Researcher: The target is a carboxymuconolactone decarboxylase family protein from Cytophagales.

Target sequence: MNPRIHPIQKPTNILSWLGFQFIKKELGKITMVAKVIYVRFPKIMMLVKKMLDIKASHSLPEQLILLIQTYVATLNGCQFCMDVAKLRADRKKLDQEKFRQLMVFENSSHYSHGEKAALAYVEEVTKQVSVNDETFGRLKKYWNDRQIIEITYATSVENFLNRMVKPLGIGSDNLCEIHNVS

Starting nanobody, numbered sequentially along the chain: EVQLVESGGGLVQPGGSLRLSCAASGVTSSDSVMGWFRQAPGKGREFVATHIGIGGNVRTNYADSVKGRFTISRDNAGNSVYLQMNSLRAEDTAVYYCLFQDLSGKRPAGTKAYWGQGTQVTVSS

A model of the two together, with the target as the first chain:
Amino acid sequence: MNPRIHPIQKPTNILSWLGFQFIKKELGKITMVAKVIYVRFPKIMMLVKKMLDIKASHSLPEQLILLIQTYVATLNGCQFCMDVAKLRADRKKLDQEKFRQLMVFENSSHYSHGEKAALAYVEEVTKQVSVNDETFGRLKKYWNDRQIIEITYATSVENFLNRMVKPLGIGSDNLCEIHNVS
Amino acid sequence: EVQLVESGGGLVQPGGSLRLSCAASGVTSSDSVMGWFRQAPGKGREFVATHIGIGGNVRTNYADSVKGRFTISRDNAGNSVYLQMNSLRAEDTAVYYCLFQDLSGKRPAGTKAYWGQGTQVTVSS
Repeated sequence: MNPRIHPIQKPTNILSWLGFQFIKKELGKITMVAKVIYVRFPKIMMLVKKMLDIKASHSLPEQLILLIQTYVATLNGCQFCMDVAKLRADRKKLDQEKFRQLMVFENSSHYSHGEKAALAYVEEVTKQVSVNDETFGRLKKYWNDRQIIEITYATSVENFLNRMVKPLGIGSDNLCEIHNVS
Repeated sequence: EVQLVESGGGLVQPGGSLRLSCAASGVTSSDSVMGWFRQAPGKGREFVATHIGIGGNVRTNYADSVKGRFTISRDNAGNSVYLQMNSLRAEDTAVYYCLFQDLSGKRPAGTKAYWGQGTQVTVSS
């Protein structure tokens, strides 16, 4: 898949070089995201790193954060984002059945009621921005106010990343094959 | 409104094969999940397989108990989903239900699923 903006193979300054090294360290290769976006606008990479550091300071179950990331990426059809989410879930050795059944979570016995409430909320945030009162009421039944803010933030971060990548035609970098993730 | 009609169930010996079909009508978007759940007597419905289409990309998922034996496929032109079931075992005996979920942004109601009436699969010698 060819990105809509030409990928630049070599960094053009020290800041773009640092972006290439960051991505290589995080994902095991210098990805198309770095060659299209970060090489031209390294300050975005700095923002993204800060956003991810803030997301990592969450008090939520780790599995829920990765389910949210995976669900958003899948709903938005972002192949790169889905590969990153799958890689991270595999590295954490999380319950893989929850990832296999994610798109039918409401009808699965593998999710807690709290997880289902969060994923339903995440879906509405992603697809509609607005969330109906029933969905929000369901969410409050299982998650406190701070946790709801953290769920909302994680959802918004992933939507931001998907919107930076997908419209520019940035597809998979075969990350799962490189790391032997099935 | 989406309506689902399953077919292809029946009686088969262990090791045999069956192909289930599910025809969907009333579907307005290619962004969707289609799939199969099954329910054995005295048990709850359990996941079998899904075919997920979003933005022209396709993904399939399988329960561990059927991986390598069952194959899900979809005919986008006919809005039909199929489940090829090979190497059938007695424990595969169940009513198999087709599922459809719209993944487009048209409807704001949560993850509403449409179900077929089910088709019986019996694996017995």

All structures and outcomes here are computed predictions, not measurements.

The first mutant is T50->I, in the binder's CDR2, where threonine rests against target V104. How does it fare?

Modeller: It ranks about level with the starting design, which remains the parent. Isoleucine still touches V104, while binder F47 gains contact with target R100 and binder N61 hydrogen-bonds to that arginine's backbone. Both side chains branch at the beta carbon, so they may fit this spot similarly.

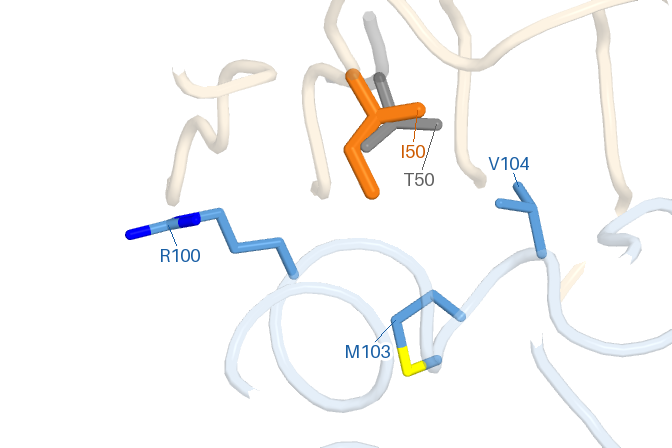
T50->I with target R100, M103 and V104, showing the old side chain in gray, the new one in orange and target residues in blue. Dashes in these pictures mark polar contacts in a single prediction; the discussion ignores those that don't recur across predictions.

Researcher: What about N57->L + Q101->F? Binder N57 hydrogen-bonds to target Q79. Binder Q101, in CDR3, lies against target V104 and hydrogen-bonds to target N107 and the M103 backbone.

Modeller: This mutant ranks lower and cannot be placed reliably on the target. Neither new side chain can make those hydrogen bonds, a plausible cause, though the two effects cannot be separated.

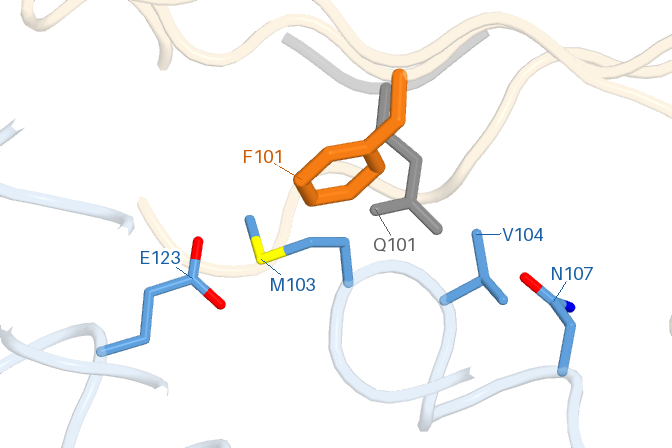
Q101->F with target M103, V104, N107 and E123.

Researcher: In CDR3, S104 only grazes target K127. What does S104->G do?

Modeller: The ranking hardly moves, and the parent stays. Glycine grazes K127 too, suggesting that the serine hydroxyl contributes little.

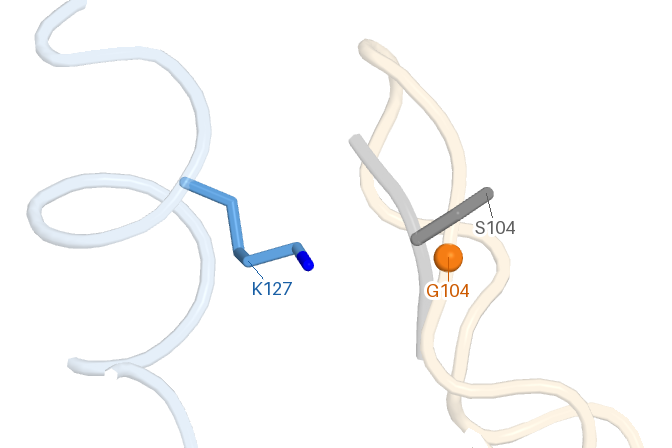
S104->G with target K127.

Researcher: And L99->T, at a CDR3 leucine that sits against target V104?

Modeller: It ranks far lower, with no dependable pose. Threonine is shorter and more polar, so it probably cannot supply the hydrophobic cover that leucine gives the valine.

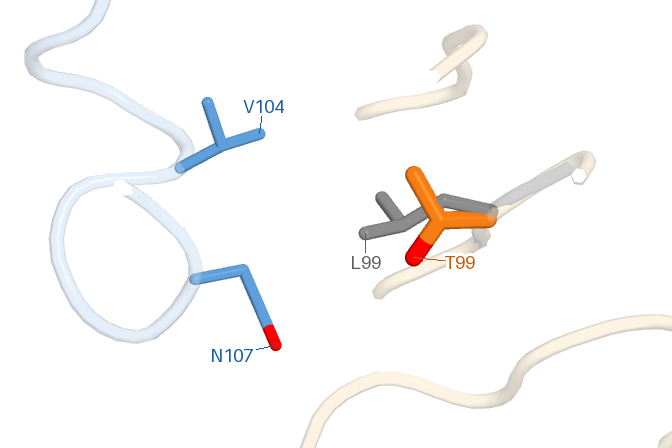
L99->T, overlaid on the parent's pose, with target V104 and N107.

Researcher: N57->D + L99->V changes the binder residues facing target Q79 and V104, respectively. What happens?

Modeller: The pair ranks far lower, and its placement is uncertain. Valine is hydrophobic but as short as threonine, so reach may matter at 99. Aspartate, however, adds a charge and removes a hydrogen-bond donor, and either substitution could be responsible.

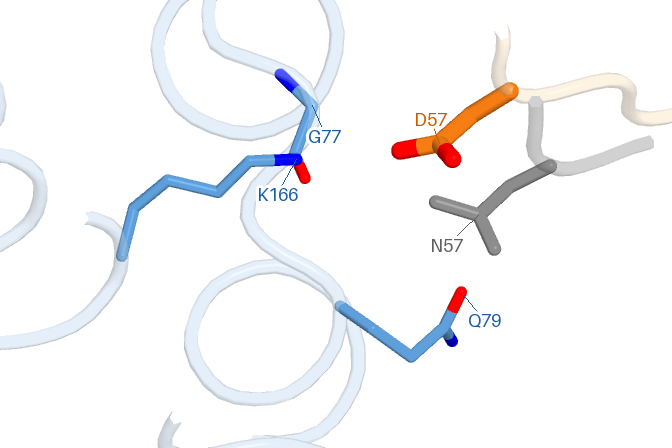
N57->D with target G77, Q79 and K166.

Researcher: What comes of K112->Y, at a CDR3 lysine with no lasting target contact?

Modeller: It ranks higher and becomes the parent. Tyrosine has no lasting contact either, but the backbone of binder G105 gains a hydrogen bond to target Q128, while binder N57 stops packing against target Q79. The benefit may be indirect, through the shape of CDR3.

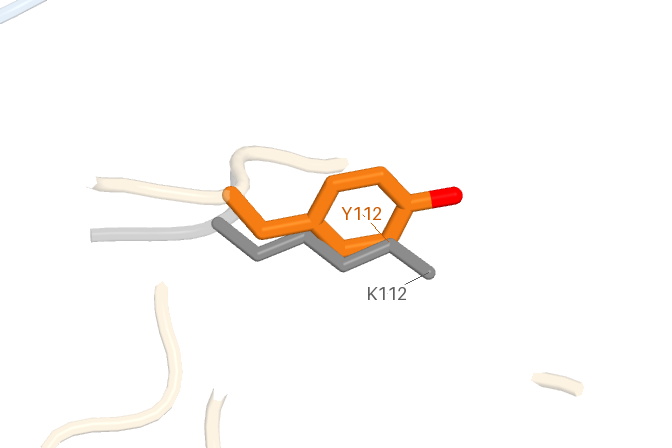
K112->Y, with no target residue near enough to draw.

Researcher: Consider V33->M + T111->M. V33, in CDR1, brushes target M103 and V104. T111, in CDR3, hydrogen-bonds to target E123 in the starting design but has no consistent partner in this parent.

Modeller: That mutant ranks far lower and yields no trustworthy pose. A longer side chain at 33 might crowd the M103 and V104 patch, but the change at 111 could matter as much.

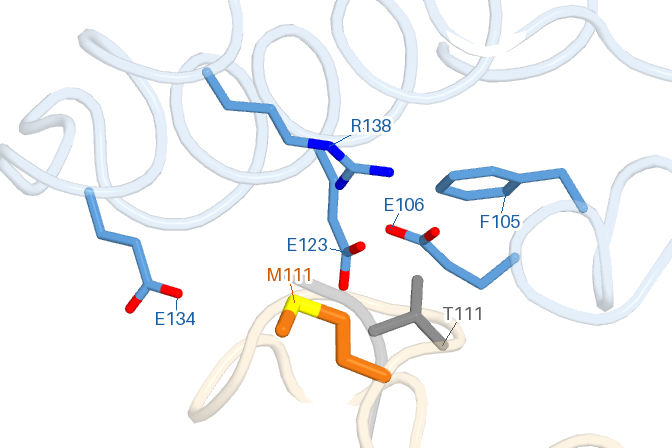
T111->M with target F105, E106, E123, E134 and R138.

Researcher: How about V33->Q + A109->S? This changes the same valine, plus a CDR3 alanine that skims target N132, E134 and T135.

Modeller: It also ranks far lower, without a reliable placement. Both mutants that lengthen residue 33 fare poorly, which fits a shortage of room, although neither isolates that position.

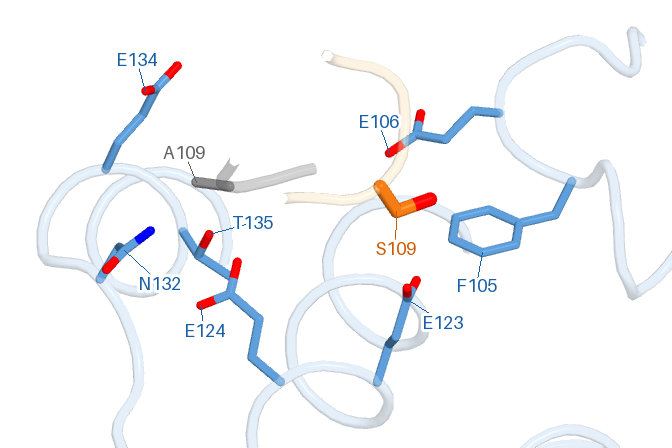
A109->S, overlaid on the parent's pose, with target residues including N132, E134 and T135.

Researcher: In I52->T + T111->K, the CDR2 isoleucine leans on target M103, and binder T111 has no regular contact. Where does this land?

Modeller: It ranks higher, so both substitutions join K112->Y in the parent. T52 keeps the M103 contact and binder V33 now settles against that methionine too, though the bond from binder G105 to target Q128 is lost. K111 finds no fixed partner. The smaller threonine may let M103 nestle closer, or lysine may suit the nearby target glutamates; neither can take sole credit.

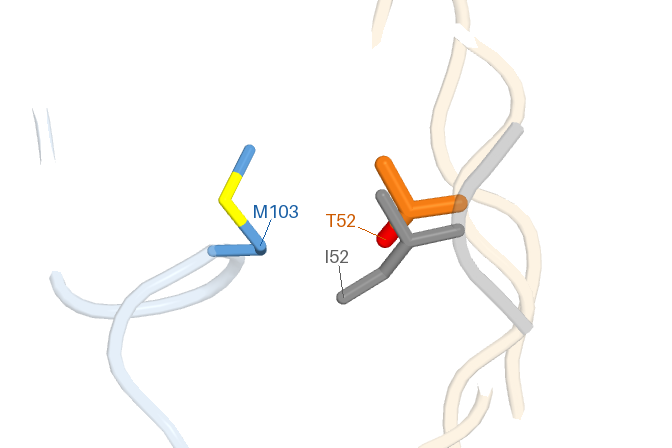
I52->T with target M103.

Researcher: What if that partnerless binder lysine changes alone, K111->N?

Modeller: The result ranks far lower. Asparagine has no persistent contact either, and the only gain is a hydrogen bond from the backbone of binder Y62 to target R100. The contacts do not explain the drop; longer-range charge attraction or loop shape might.

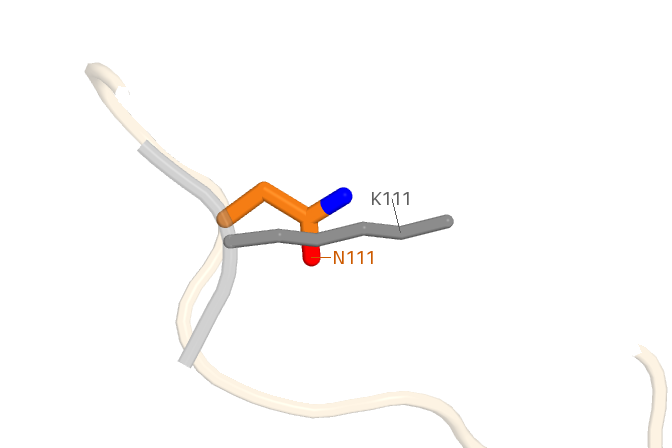
K111->N, with no target residue close enough to show.

Researcher: In this parent, R59 of CDR2 lies against target M82 and close to target K86. How does R59->S compare?

Modeller: It ranks higher and is carried forward. Serine makes no sustained target contact. Removing a positive charge near K86 probably relieves repulsion, and that appears to outweigh the lost packing against M82.

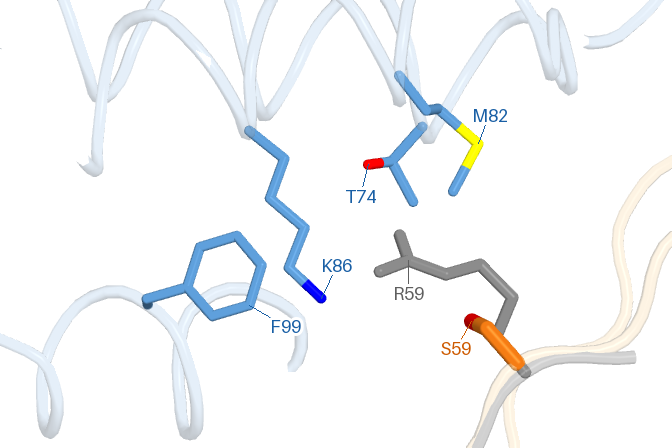
R59->S with target T74, M82, K86 and F99.

Researcher: Take I54->L + S104->G. I54, in CDR2, presses on target L75, and binder S104 lightly touches target K127.

Modeller: Together they rank lower. Leucine still meets L75, while glycine loses the light contact. Binder Q101 gains a hydrogen bond to target N107, and binder D64 gains a backbone hydrogen bond to target E97, with their negative charges close together. Since S104->G alone is neutral in an earlier parent, leucine's different branching is the likelier cause, though this is unproven.

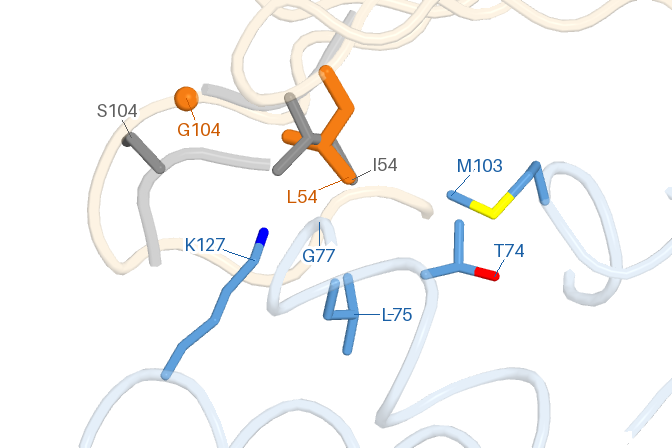
I54->L + S104->G with target T74, L75, G77, M103 and K127.

Researcher: L103, in CDR3, hydrogen-bonds through its backbone to target K127. What is the outcome of L103->R?

Modeller: It ranks lower. Arginine keeps that bond and, on the target, adds a salt bridge with E123, packing against M103, and hydrogen bonds to Y71 and the M103 backbone. These gains leave the outcome unexplained, though stripping water from a charged group may cost more than they return.

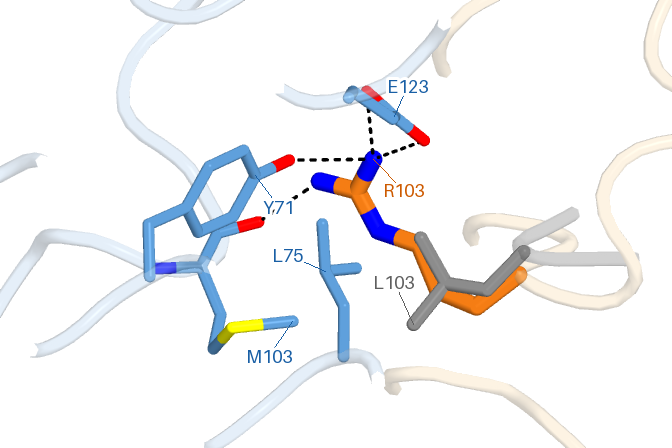
L103->R with target Y71, L75, M103 and E123.

Researcher: And I54->F, at the binder isoleucine touching target L75?

Modeller: Phenylalanine ranks far lower. It reaches target G77 as well as L75, but binder F47 loses its packing with target R100, and binder Q101 with target V104. Binder D64 also nears the like-charged target E97. The bulky ring may nudge the binder away from its central contacts.

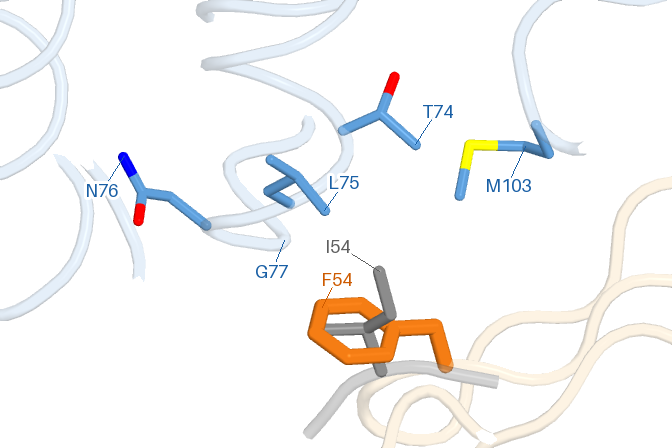
I54->F with target T74, L75, N76, G77 and M103.

Researcher: What does S104->D do, where the binder serine just reaches target K127?

Modeller: This one ranks lower. Aspartate only grazes the lysine and forms no salt bridge, while binder D64 again approaches target E97. The added charge may carry a cost without gaining a partner.

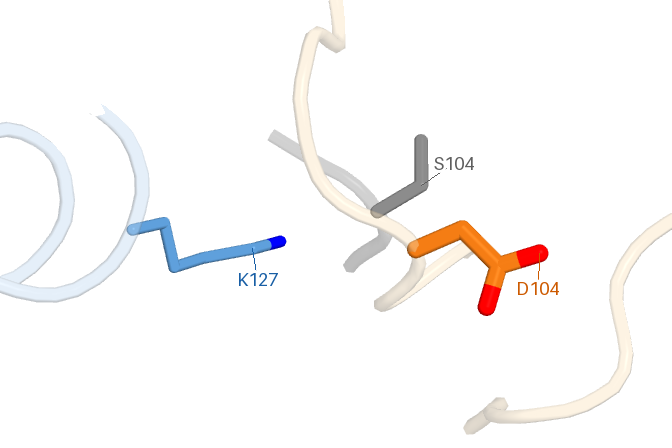
S104->D with target K127.

Researcher: Binder T52 rests on target M103. How does T52->K fare?

Modeller: It ranks far lower. Lysine still contacts M103, but the pose shifts: binder I54 leaves target L75, and binder N57 loses a hydrogen bond to the target G77 backbone. A long, charged side chain probably cannot fit without displacing CDR2.

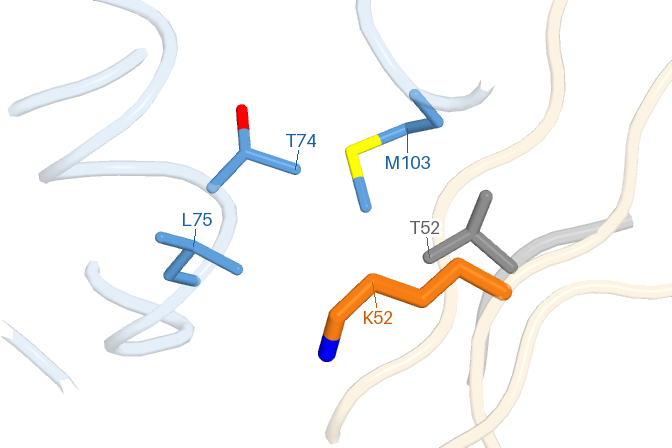
T52->K with target T74, L75 and M103.

Researcher: And T52->L, at that same contact with target M103?

Modeller: Leucine ranks far lower too. It touches M103, but binder V33 loses that contact and binder F47 no longer packs against target R100. Isoleucine is equally large and is accommodated in earlier parents, so shape seems to matter: threonine and isoleucine branch at the beta carbon, whereas leucine and lysine do not.

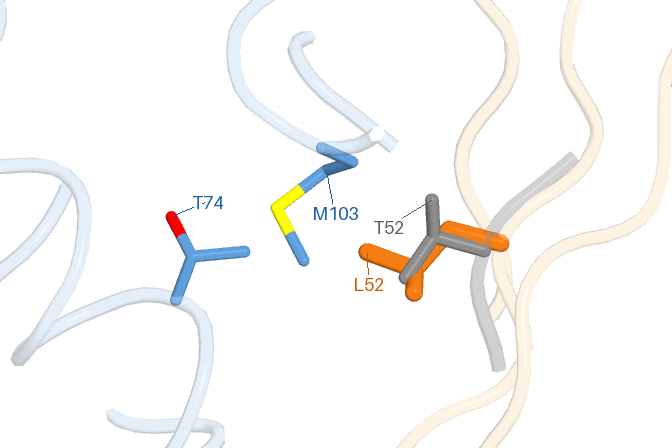
T52->L with target T74 and M103.

Researcher: Which design is best overall?

Modeller: The one carrying I52->T + R59->S + T111->K + K112->Y. It ranks far higher than the starting nanobody, and its interface is predicted with moderate confidence.

Its sequence is: EVQLVESGGGLVQPGGSLRLSCAASGVTSSDSVMGWFRQAPGKGREFVATHTGIGGNVSTNYADSVKGRFTISRDNAGNSVYLQMNSLRAEDTAVYYCLFQDLSGKRPAGKYAYWGQGTQVTVSS

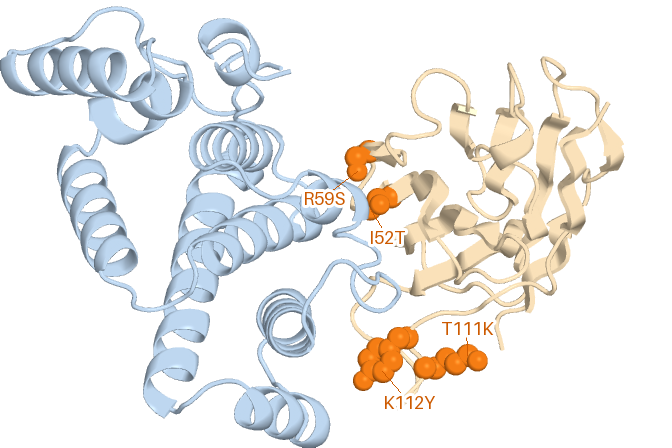
The final complex, with the target in pale blue, the binder in pale orange and side chains that differ from the start as orange spheres.

Researcher: What does this target want from a binder?

Modeller: The predictions favor a close fit around target M103 and V104. Binder V33 and T52 meet the methionine, while binder F37, F47, T50, L99 and Q101 surround the valine. They point to leucine's hydrophobic reach at 99, a compact beta-branched residue at 52, and isoleucine at 54 against target L75. Position 50 accepts threonine or isoleucine. Less certainly, since the evidence comes from paired substitutions, they favor a small residue at 33 and amides at 57 and 101, which hydrogen-bond to the target backbone at G77 and M103.

Polar contacts surround this core in the final model. Binder D31, D64 and R107 form salt bridges with target K127, R100 and E123, respectively, and the backbones of binder L103 and G105 hydrogen-bond to target K127 and Q128. Lysine at binder 111 and tyrosine at 112 are favored despite lacking direct partners, as is a small, neutral residue at 59.

The predictions disfavor arginine at binder 59, near target K86, along with shortening 99, leucine or lysine at 52, and phenylalanine at 54. They also disfavor arginine at 103 and aspartate at 104, even though each has an opposite charge nearby on the target.